# A nanobody against the methyltransferase RsmD

The starting design is a nanobody that sets all three of its CDR loops against RsmD, a 16S rRNA guanine methyltransferase from an unclassified deltaproteobacterium. Every structure and change in binding described here comes from computation, and none has been measured.

Target sequence: MRVIAGRFKKTKLVAPKTFSTRPVLDQVKEAIFNILFNISDMQVLDLFAGSGSMGIEALSRDAAHCTFVENGKLALKAISENIAKCSLQPENLVIPTSVQSAITQLEKKKKSFDLIFVDPPYLKNLLNPTLAKLAKSSLIHEESIIVAEHHPKEPIEADKLGLVLTDERRYGQTLISFLALCPQKEEDV

Starting nanobody: EVQLVESGGGVVQPGGSLRLSCAASGSTIRYSTMAWYRQAPGKQRELVALIRPWLGPVSADSVKGRFTISRVNAKDTVYLQMNSLRPEDTALYYCYMRRIRGGDTFEYWGQGTLVTVSS

Structure prediction before any mutation:
Amino acid sequence: MRVIAGRFKKTKLVAPKTFSTRPVLDQVKEAIFNILFNISDMQVLDLFAGSGSMGIEALSRDAAHCTFVENGKLALKAISENIAKCSLQPENLVIPTSVQSAITQLEKKKKSFDLIFVDPPYLKNLLNPTLAKLAKSSLIHEESIIVAEHHPKEPIEADKLGLVLTDERRYGQTLISFLALCPQKEEDV
Amino acid sequence: EVQLVESGGGVVQPGGSLRLSCAASGSTIRYSTMAWYRQAPGKQRELVALIRPWLGPVSADSVKGRFTISRVNAKDTVYLQMNSLRPEDTALYYCYMRRIRGGDTFEYWGQGTLVTVSS
């Protein structure tokens, strides 16, 4: 797997040495960023970051910052290696905790994000609880976009979570869902 | 630096139609809330219509059914289609852009385009 475009283009990324993670295919990553188009100056959050492939791609395409959340030892080693390959300093970008804990910490620091990647391990009942916590958090705002990668057997319950599914693409057994905060009724107009 | 330039204002008879345009430069509008506001002489500025990223348009109650905001992200342009115009719609119409980045809010206003509805 590699960085596809931007200032780190063609940098080869190492994968975590574990059976519980799967690499994002370069074709799927390219398709996601083609849909997102221009992400310059965005604040990015990469939850369940794995190798950091999604967040590093965003940085390569001129995102202003990326926060990576990952707690697996092998994944943390891979993220640190990959960030260093881009001449970046991983100690300022990586939160080595569970996603639930990281969301709480980031709220206390009054952080907010424009683009959020959510790629939990498949079929572990992590997807919808994570989206629920995000939707209720101060980490996202009415202009934020969430990009969730998930298995078709783990559908997103967007309406129940206060989210709107704005686009969805299928690549074999992988769904990529784009989500935004559901507007509160009529209070702005 | 972001700039918004409105066009399409003018004089129109009651019951007529007009389309306002707002061209944005210096930033894509794709991820921003875009809106139209208006200010009639002696009145406060009021929201006319807005459109959030990823979501559909919403019009204020005073113009609902008559005015519709739209966006073309590829052109970085926002429109206001105004139908069934009334004399009370006479105002200076402003394009508005809100851009939220990392919890910081940036607001941009155009200079306005005048719409006059009179016989």

Residues are numbered sequentially along each chain, without an antibody numbering scheme. CDR1 lies against the target's Leu36, Phe37 and Met42. CDR2 places Trp54 and Leu55 on a largely nonpolar patch formed by the target's Ile145, Val164, Thr166, Ala180 and Pro183. CDR3 brings arginines to the target's Asp41, Glu142 and Glu143, while framework residues meet the C-terminal tail.

Each variant is compared with the template, the best design up to that point.

## CDR2 and the target's tail

V58E comes out behind in the prediction. The binder's Val58 packs against Val189 in the target's tail, whereas glutamate only grazes the target's Pro183. The binder's Leu47 loses Val189 too. An acid is probably a poor partner for a tail already rich in acids.

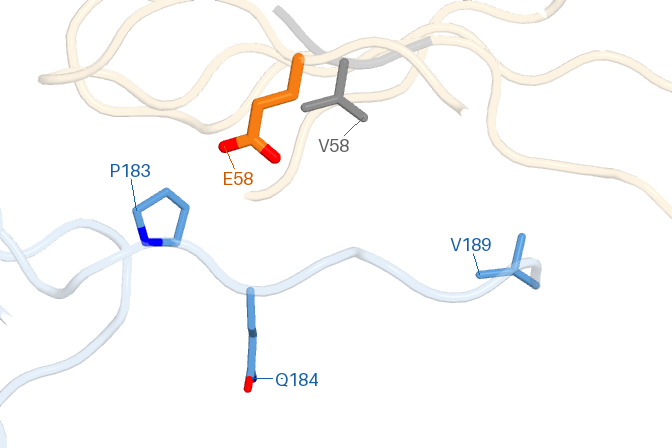
V58E near the target's Pro183, Gln184 and Val189, with the old side chain in gray, the new one in orange and target residues in blue. In every panel, a dashed line is a polar contact in that particular model; the text counts only contacts that most of the models share.

R52Y is also inferior by the score. The binder's Arg52 forms salt bridges with the target's Glu142 and Asp188. Tyrosine gives up both and rests on the target's Pro183. The binder's Trp54 gains a hydrogen bond to the target's backbone at Glu143, but this apparently does not compensate.

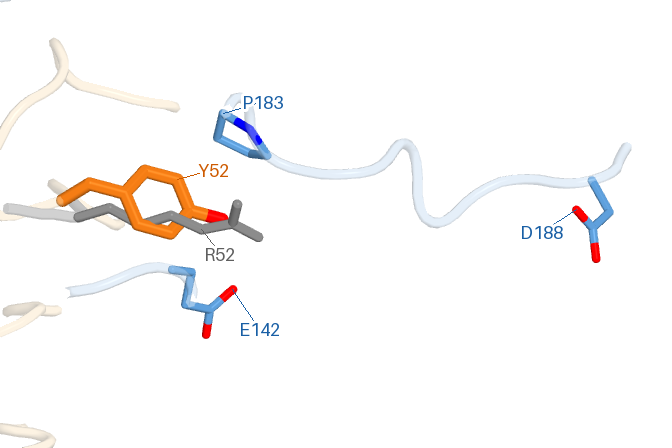
R52Y with the target's Glu142, Pro183 and Asp188.

## Around the target's Glu143 and Phe37

With I100V, the nanobody is far less likely to bind, by the model. Ile100 in CDR3 packs against the target's His141 and Glu143, and its backbone hydrogen-bonds to Glu143. Valine is just one carbon smaller, yet the variant cannot be placed with confidence. A close fit here may help anchor the loop.

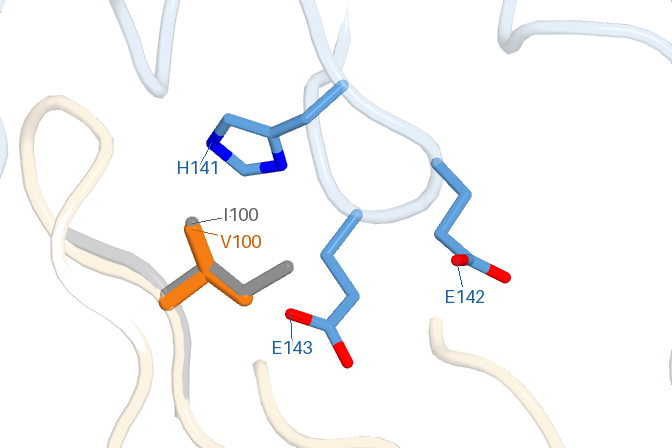
I100V with the target's His141, Glu142 and Glu143.

The triple substitution R30L+P53I+S59L comes out behind in the prediction. In CDR1, Leu30 keeps arginine's contact with the target's Phe37 and adds Asn38. In CDR2, Ile53 loses proline's packing against the target's Glu143, and Leu59 loses serine's faint touch on the target's Val189. Removing proline could also loosen the loop, but the three effects cannot be separated.

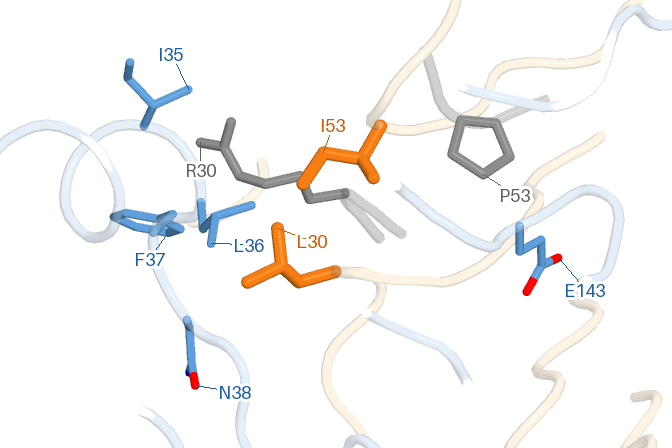
R30L and P53I with the target's Ile35 to Asn38 and Glu143.

## The target's Ser112 and its 36–42 stretch

G103L is superior by the score and becomes the template. Gly103 in CDR3 hardly reaches the target's Ser112, while leucine supplies a side chain that packs against it. The binder's Arg101 also gains a hydrogen bond to the target's backbone at Ser40, so the benefit may include a better-seated loop.

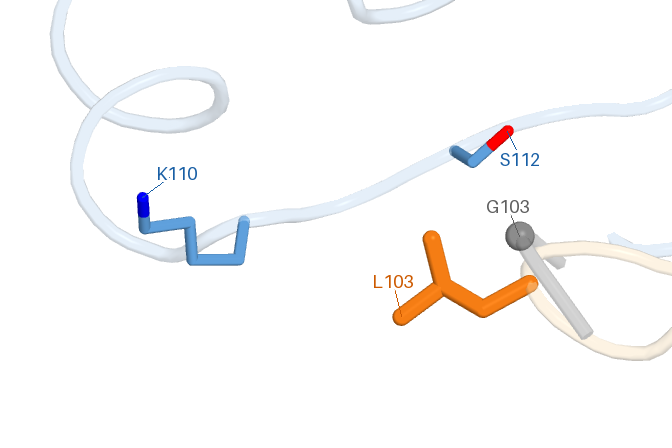
G103L with the target's Lys110 and Ser112.

Y31N comes out ahead in the prediction and is carried forward as well. Tyr31 in CDR1 packs on the target's Leu36 and Met42 and hydrogen-bonds to the Leu36 backbone. Asparagine keeps Met42 and bonds to the target's backbone at Asn38 instead. The binder's Trp54 now packs on Leu36, which suggests that the smaller residue makes room for it.

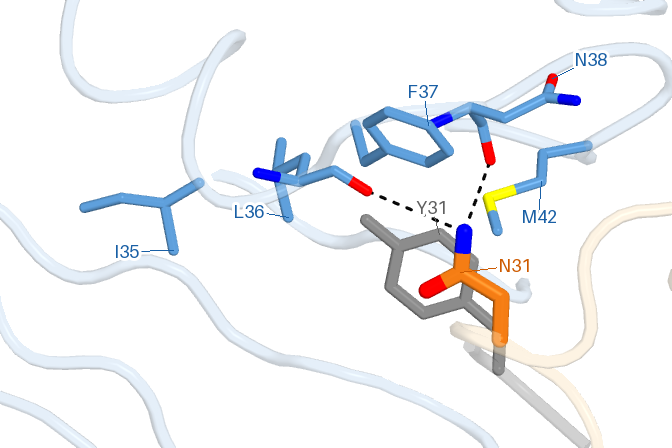
Y31N with the target's Ile35 to Asn38 and Met42.

At the same position, N31D is far inferior by the score. The binder's Asn31 holds the target's Asn38 backbone and Met42, but aspartate yields no reliable pose. Although similar in shape, it cannot donate a side-chain hydrogen bond as asparagine and tyrosine can. Its negative charge may also be unwelcome near the target's Asp41.

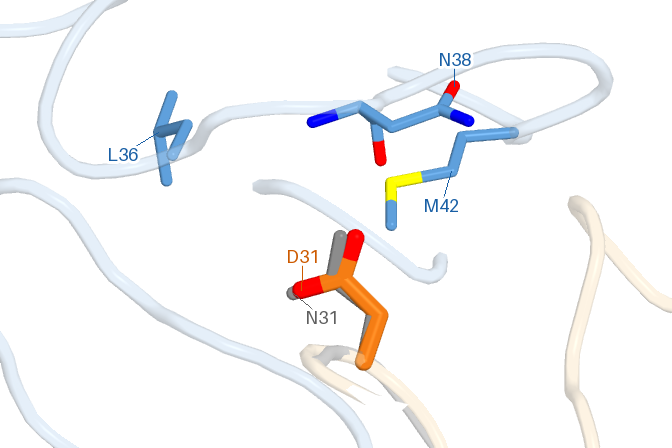
N31D laid onto the template's pose, with the target's Leu36, Asn38 and Met42.

## The nonpolar patch and the flank of CDR1

L55F finishes about level in the prediction, so the template keeps leucine. The binder's Leu55 packs on the target's Val164 and Pro183, and phenylalanine extends this to Thr166 and Ala180. The patch has room for a ring, but the extra contact brings no clear gain here.

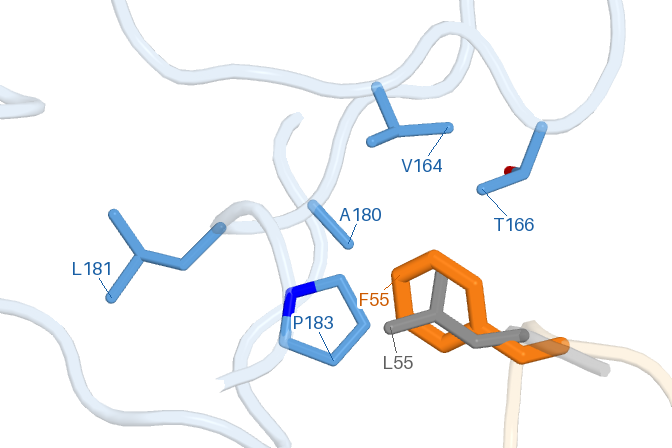
L55F with the target's Val164, Thr166, Ala180, Leu181 and Pro183.

R30K makes binding much less likely, by the model. The binder's Arg30 lies against the target's Phe37, and with lysine no dependable pose emerges. Keeping the positive charge is evidently not enough, though that single contact does not explain so large a drop.

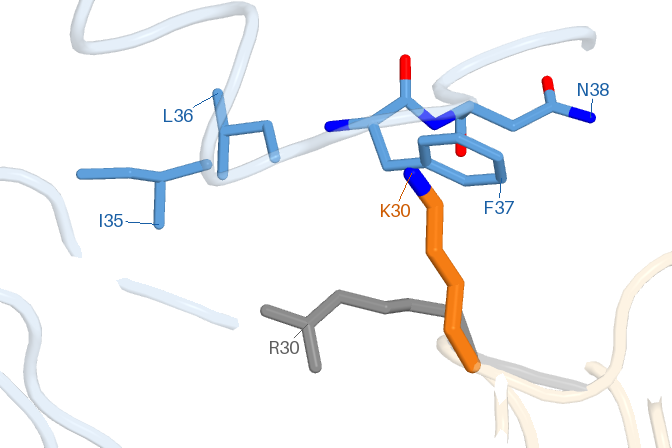
R30K laid onto the template's pose, with the target's Ile35 to Asn38.

R30S+L55F+R98K is superior by the score, and all three substitutions enter the template. Ser30 only brushes the target's Phe37 and Asn38, while the binder's framework residue Asn73 now packs on Phe37. Phe55 again covers more of the nonpolar patch. In CDR3, Lys98 keeps arginine's salt bridge to the target's Glu142 but drops the one to Glu143. L55F made little difference alone, so the gain may come from the other substitutions or from the combination.

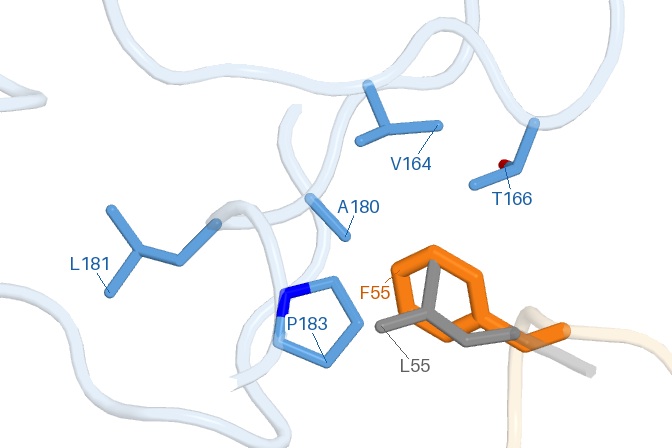
L55F, one of the three substitutions, with the target's Val164, Thr166, Ala180, Leu181 and Pro183.

Adding a hydroxyl with F55Y puts the design behind in the prediction. The binder's Tyr55 retains the target's Val164, Ala180 and Pro183 and hydrogen-bonds to the backbone of Leu181, but it loses Thr166. The new bond may not repay the cost of taking a polar group out of water, a cost that leucine and phenylalanine avoid.

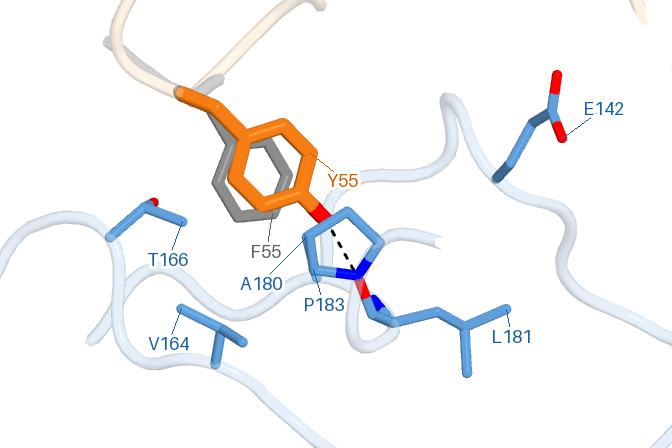
F55Y with the target's Val164, Thr166, Ala180, Leu181 and Pro183.

## The basic residues

The reversal K98R is neither superior nor inferior by the score, and lysine stays. The binder's Arg98 bridges to both Glu142 and Glu143 on the target, where lysine reaches only Glu142. The binder's Arg52 also pairs with Glu142, while its Ile100 loses contact with that residue. Either positive side chain seems to serve, so R98K is unlikely to explain the triple variant's gain by itself.

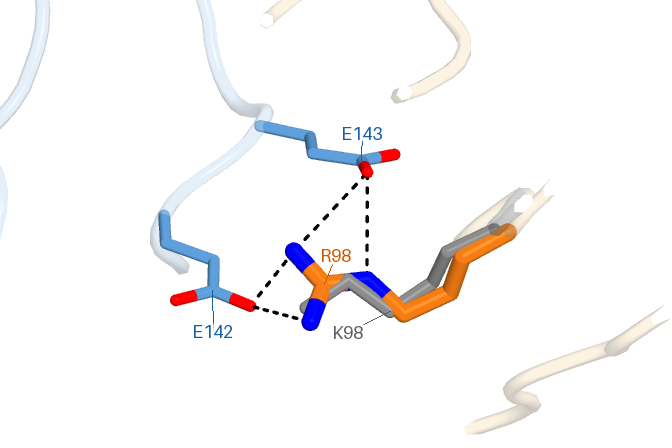
K98R with the target's Glu142 and Glu143.

R101H falls far behind in the prediction. Arg101 in CDR3 stretches along the target's Asp41 and Met42 and hydrogen-bonds to the Ser40 backbone. The shorter, mostly neutral histidine just skims the target's Gln43. The binder also loses the bonds from Asn31 to the target's Asn38 and from Gly102 to Asp114, along with Leu103's packing on Ser112. Arginine's reach seems to help position both CDR1 and CDR3.

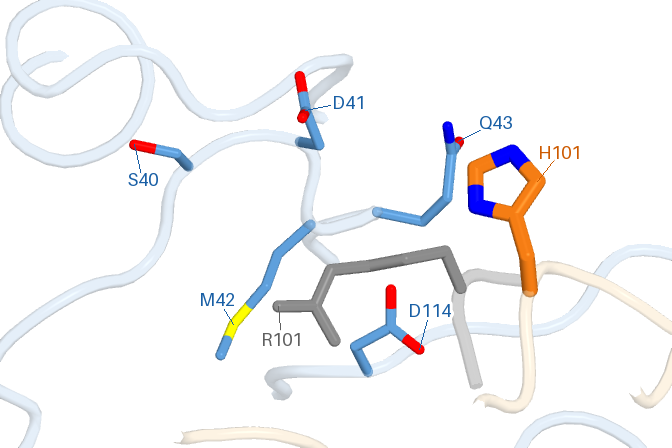
R101H with the target's Ser40 to Gln43 and Asp114.

By the model, R52N is far less likely to bind, and its pose is uncertain. In this template the binder's Arg52 packs on the target's Pro183, a modest contact that does not account for the size of the loss. Since tyrosine also fell short, this site may need length and positive charge amid the target's acids.

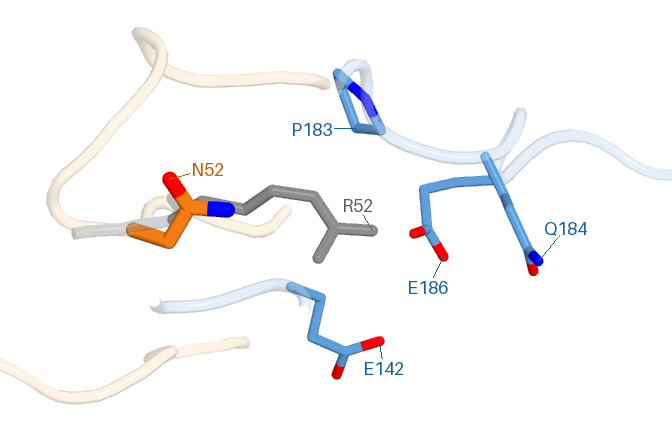
R52N laid onto the template's pose, with the target's Glu142, Pro183, Gln184 and Glu186.

## Loop backbones and their seating

G102N is markedly inferior by the score. The backbone of Gly102 in CDR3 hydrogen-bonds to the target's Ser112 and Asp114, while asparagine makes only glancing contact with Ser112. Elsewhere the binder gains a few polar contacts, including bonds from Thr28 and Ser30 to the target's Asn38. However, the binder's Asn31 loses its bond to Asn38, Ile100 its bond to Glu143, and Trp54 its packing on Thr166. Glycine probably allows a close approach or turn that a side chain obstructs.

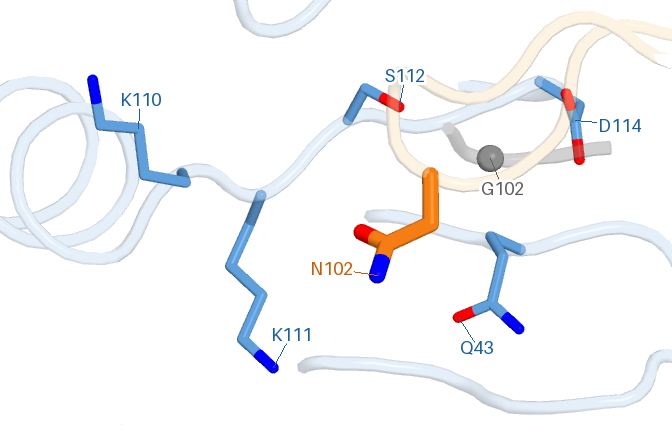
G102N with the target's Gln43, Lys110 to Ser112 and Asp114.

S32N+P53Y+R99S comes out far behind in the prediction, and the nanobody adopts a different pose. The binder's Ser32 and Arg99 make light contacts around the target's Glu143 and, for Arg99, Ser40 and Asp41. Neither replacement keeps a steady contact. The binder's Tyr53 leaves proline's place against Glu143 and hydrogen-bonds to the target's Asp167 and Arg169. Both variants that replace Pro53 fare worse, though neither tests it alone.

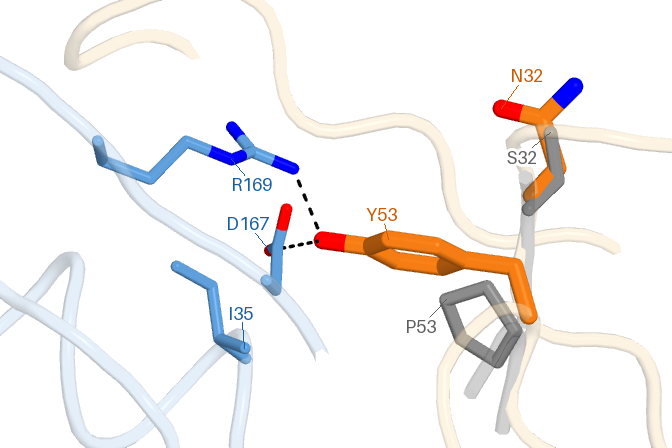
P53Y and S32N with the target's Ile35, Asp167 and Arg169, the old binder laid onto the new pose.

R101M is less likely to bind, by the model. Methionine keeps the binder's packing on the target's Asp41 but loses Met42 and the hydrogen bond to the Ser40 backbone. The binder's Ser30 gains packing on the target's Phe37. The setback is smaller than with histidine, suggesting that a long, flexible chain does part of arginine's job and its charged tip does the rest.

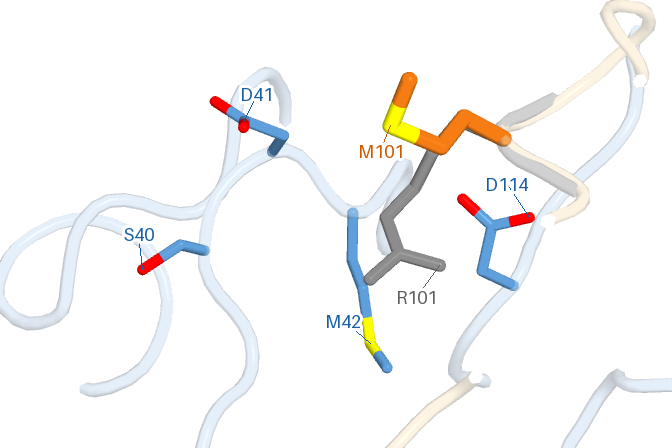
R101M with the target's Ser40, Asp41, Met42 and Asp114.

## What this target asks of a binder

The best design carries R30S+Y31N+L55F+R98K+G103L. It comes out far ahead of the start in the prediction, and its modelled interface is confident.

Final nanobody: EVQLVESGGGVVQPGGSLRLSCAASGSTISNSTMAWYRQAPGKQRELVALIRPWFGPVSADSVKGRFTISRVNAKDTVYLQMNSLRPEDTALYYCYMKRIRGLDTFEYWGQGTLVTVSS

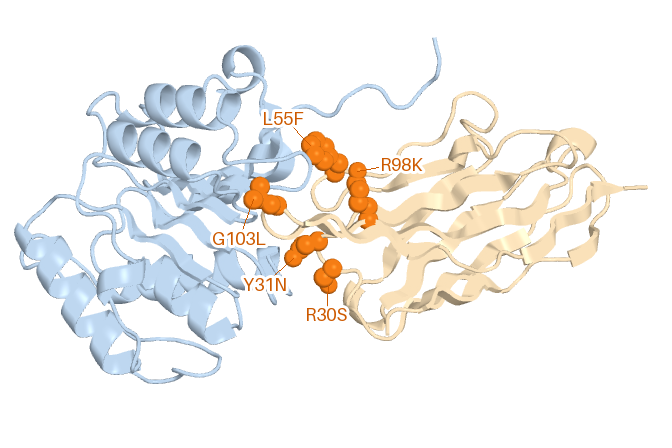
The final complex, with the target in pale blue, the binder in pale orange and side chains that differ from the start as orange spheres.

The predictions favor a CDR3 that fits closely. The binder's Ile100 sits against the target's His141 to Glu143, Arg101 reaches along Ser40 to Met42, Gly102 offers its backbone to Ser112 and Asp114, and Leu103 covers Ser112. Either lysine or arginine at binder position 98 can pair with the target's Glu142.

In CDR1, they favor a small, neutral hydrogen-bond donor at position 31, with serine at 30 accepted as part of a combination. In CDR2, they favor arginine at 52 and leucine or phenylalanine at 55 on the nonpolar patch. The binder's Thr33, Pro53 and Trp54 all contact the target's Glu143, with Trp54 also covering Leu36, Ile145 and Thr166, but none of them is varied alone.

The predictions argue against acids at binder positions 31 and 58, a hydroxyl on the ring at 55, shorter side chains at 52, 100 and 101, and added bulk at 102. Substitutions that look conservative also call for caution, since I100V, N31D and R30K each bring a large predicted loss.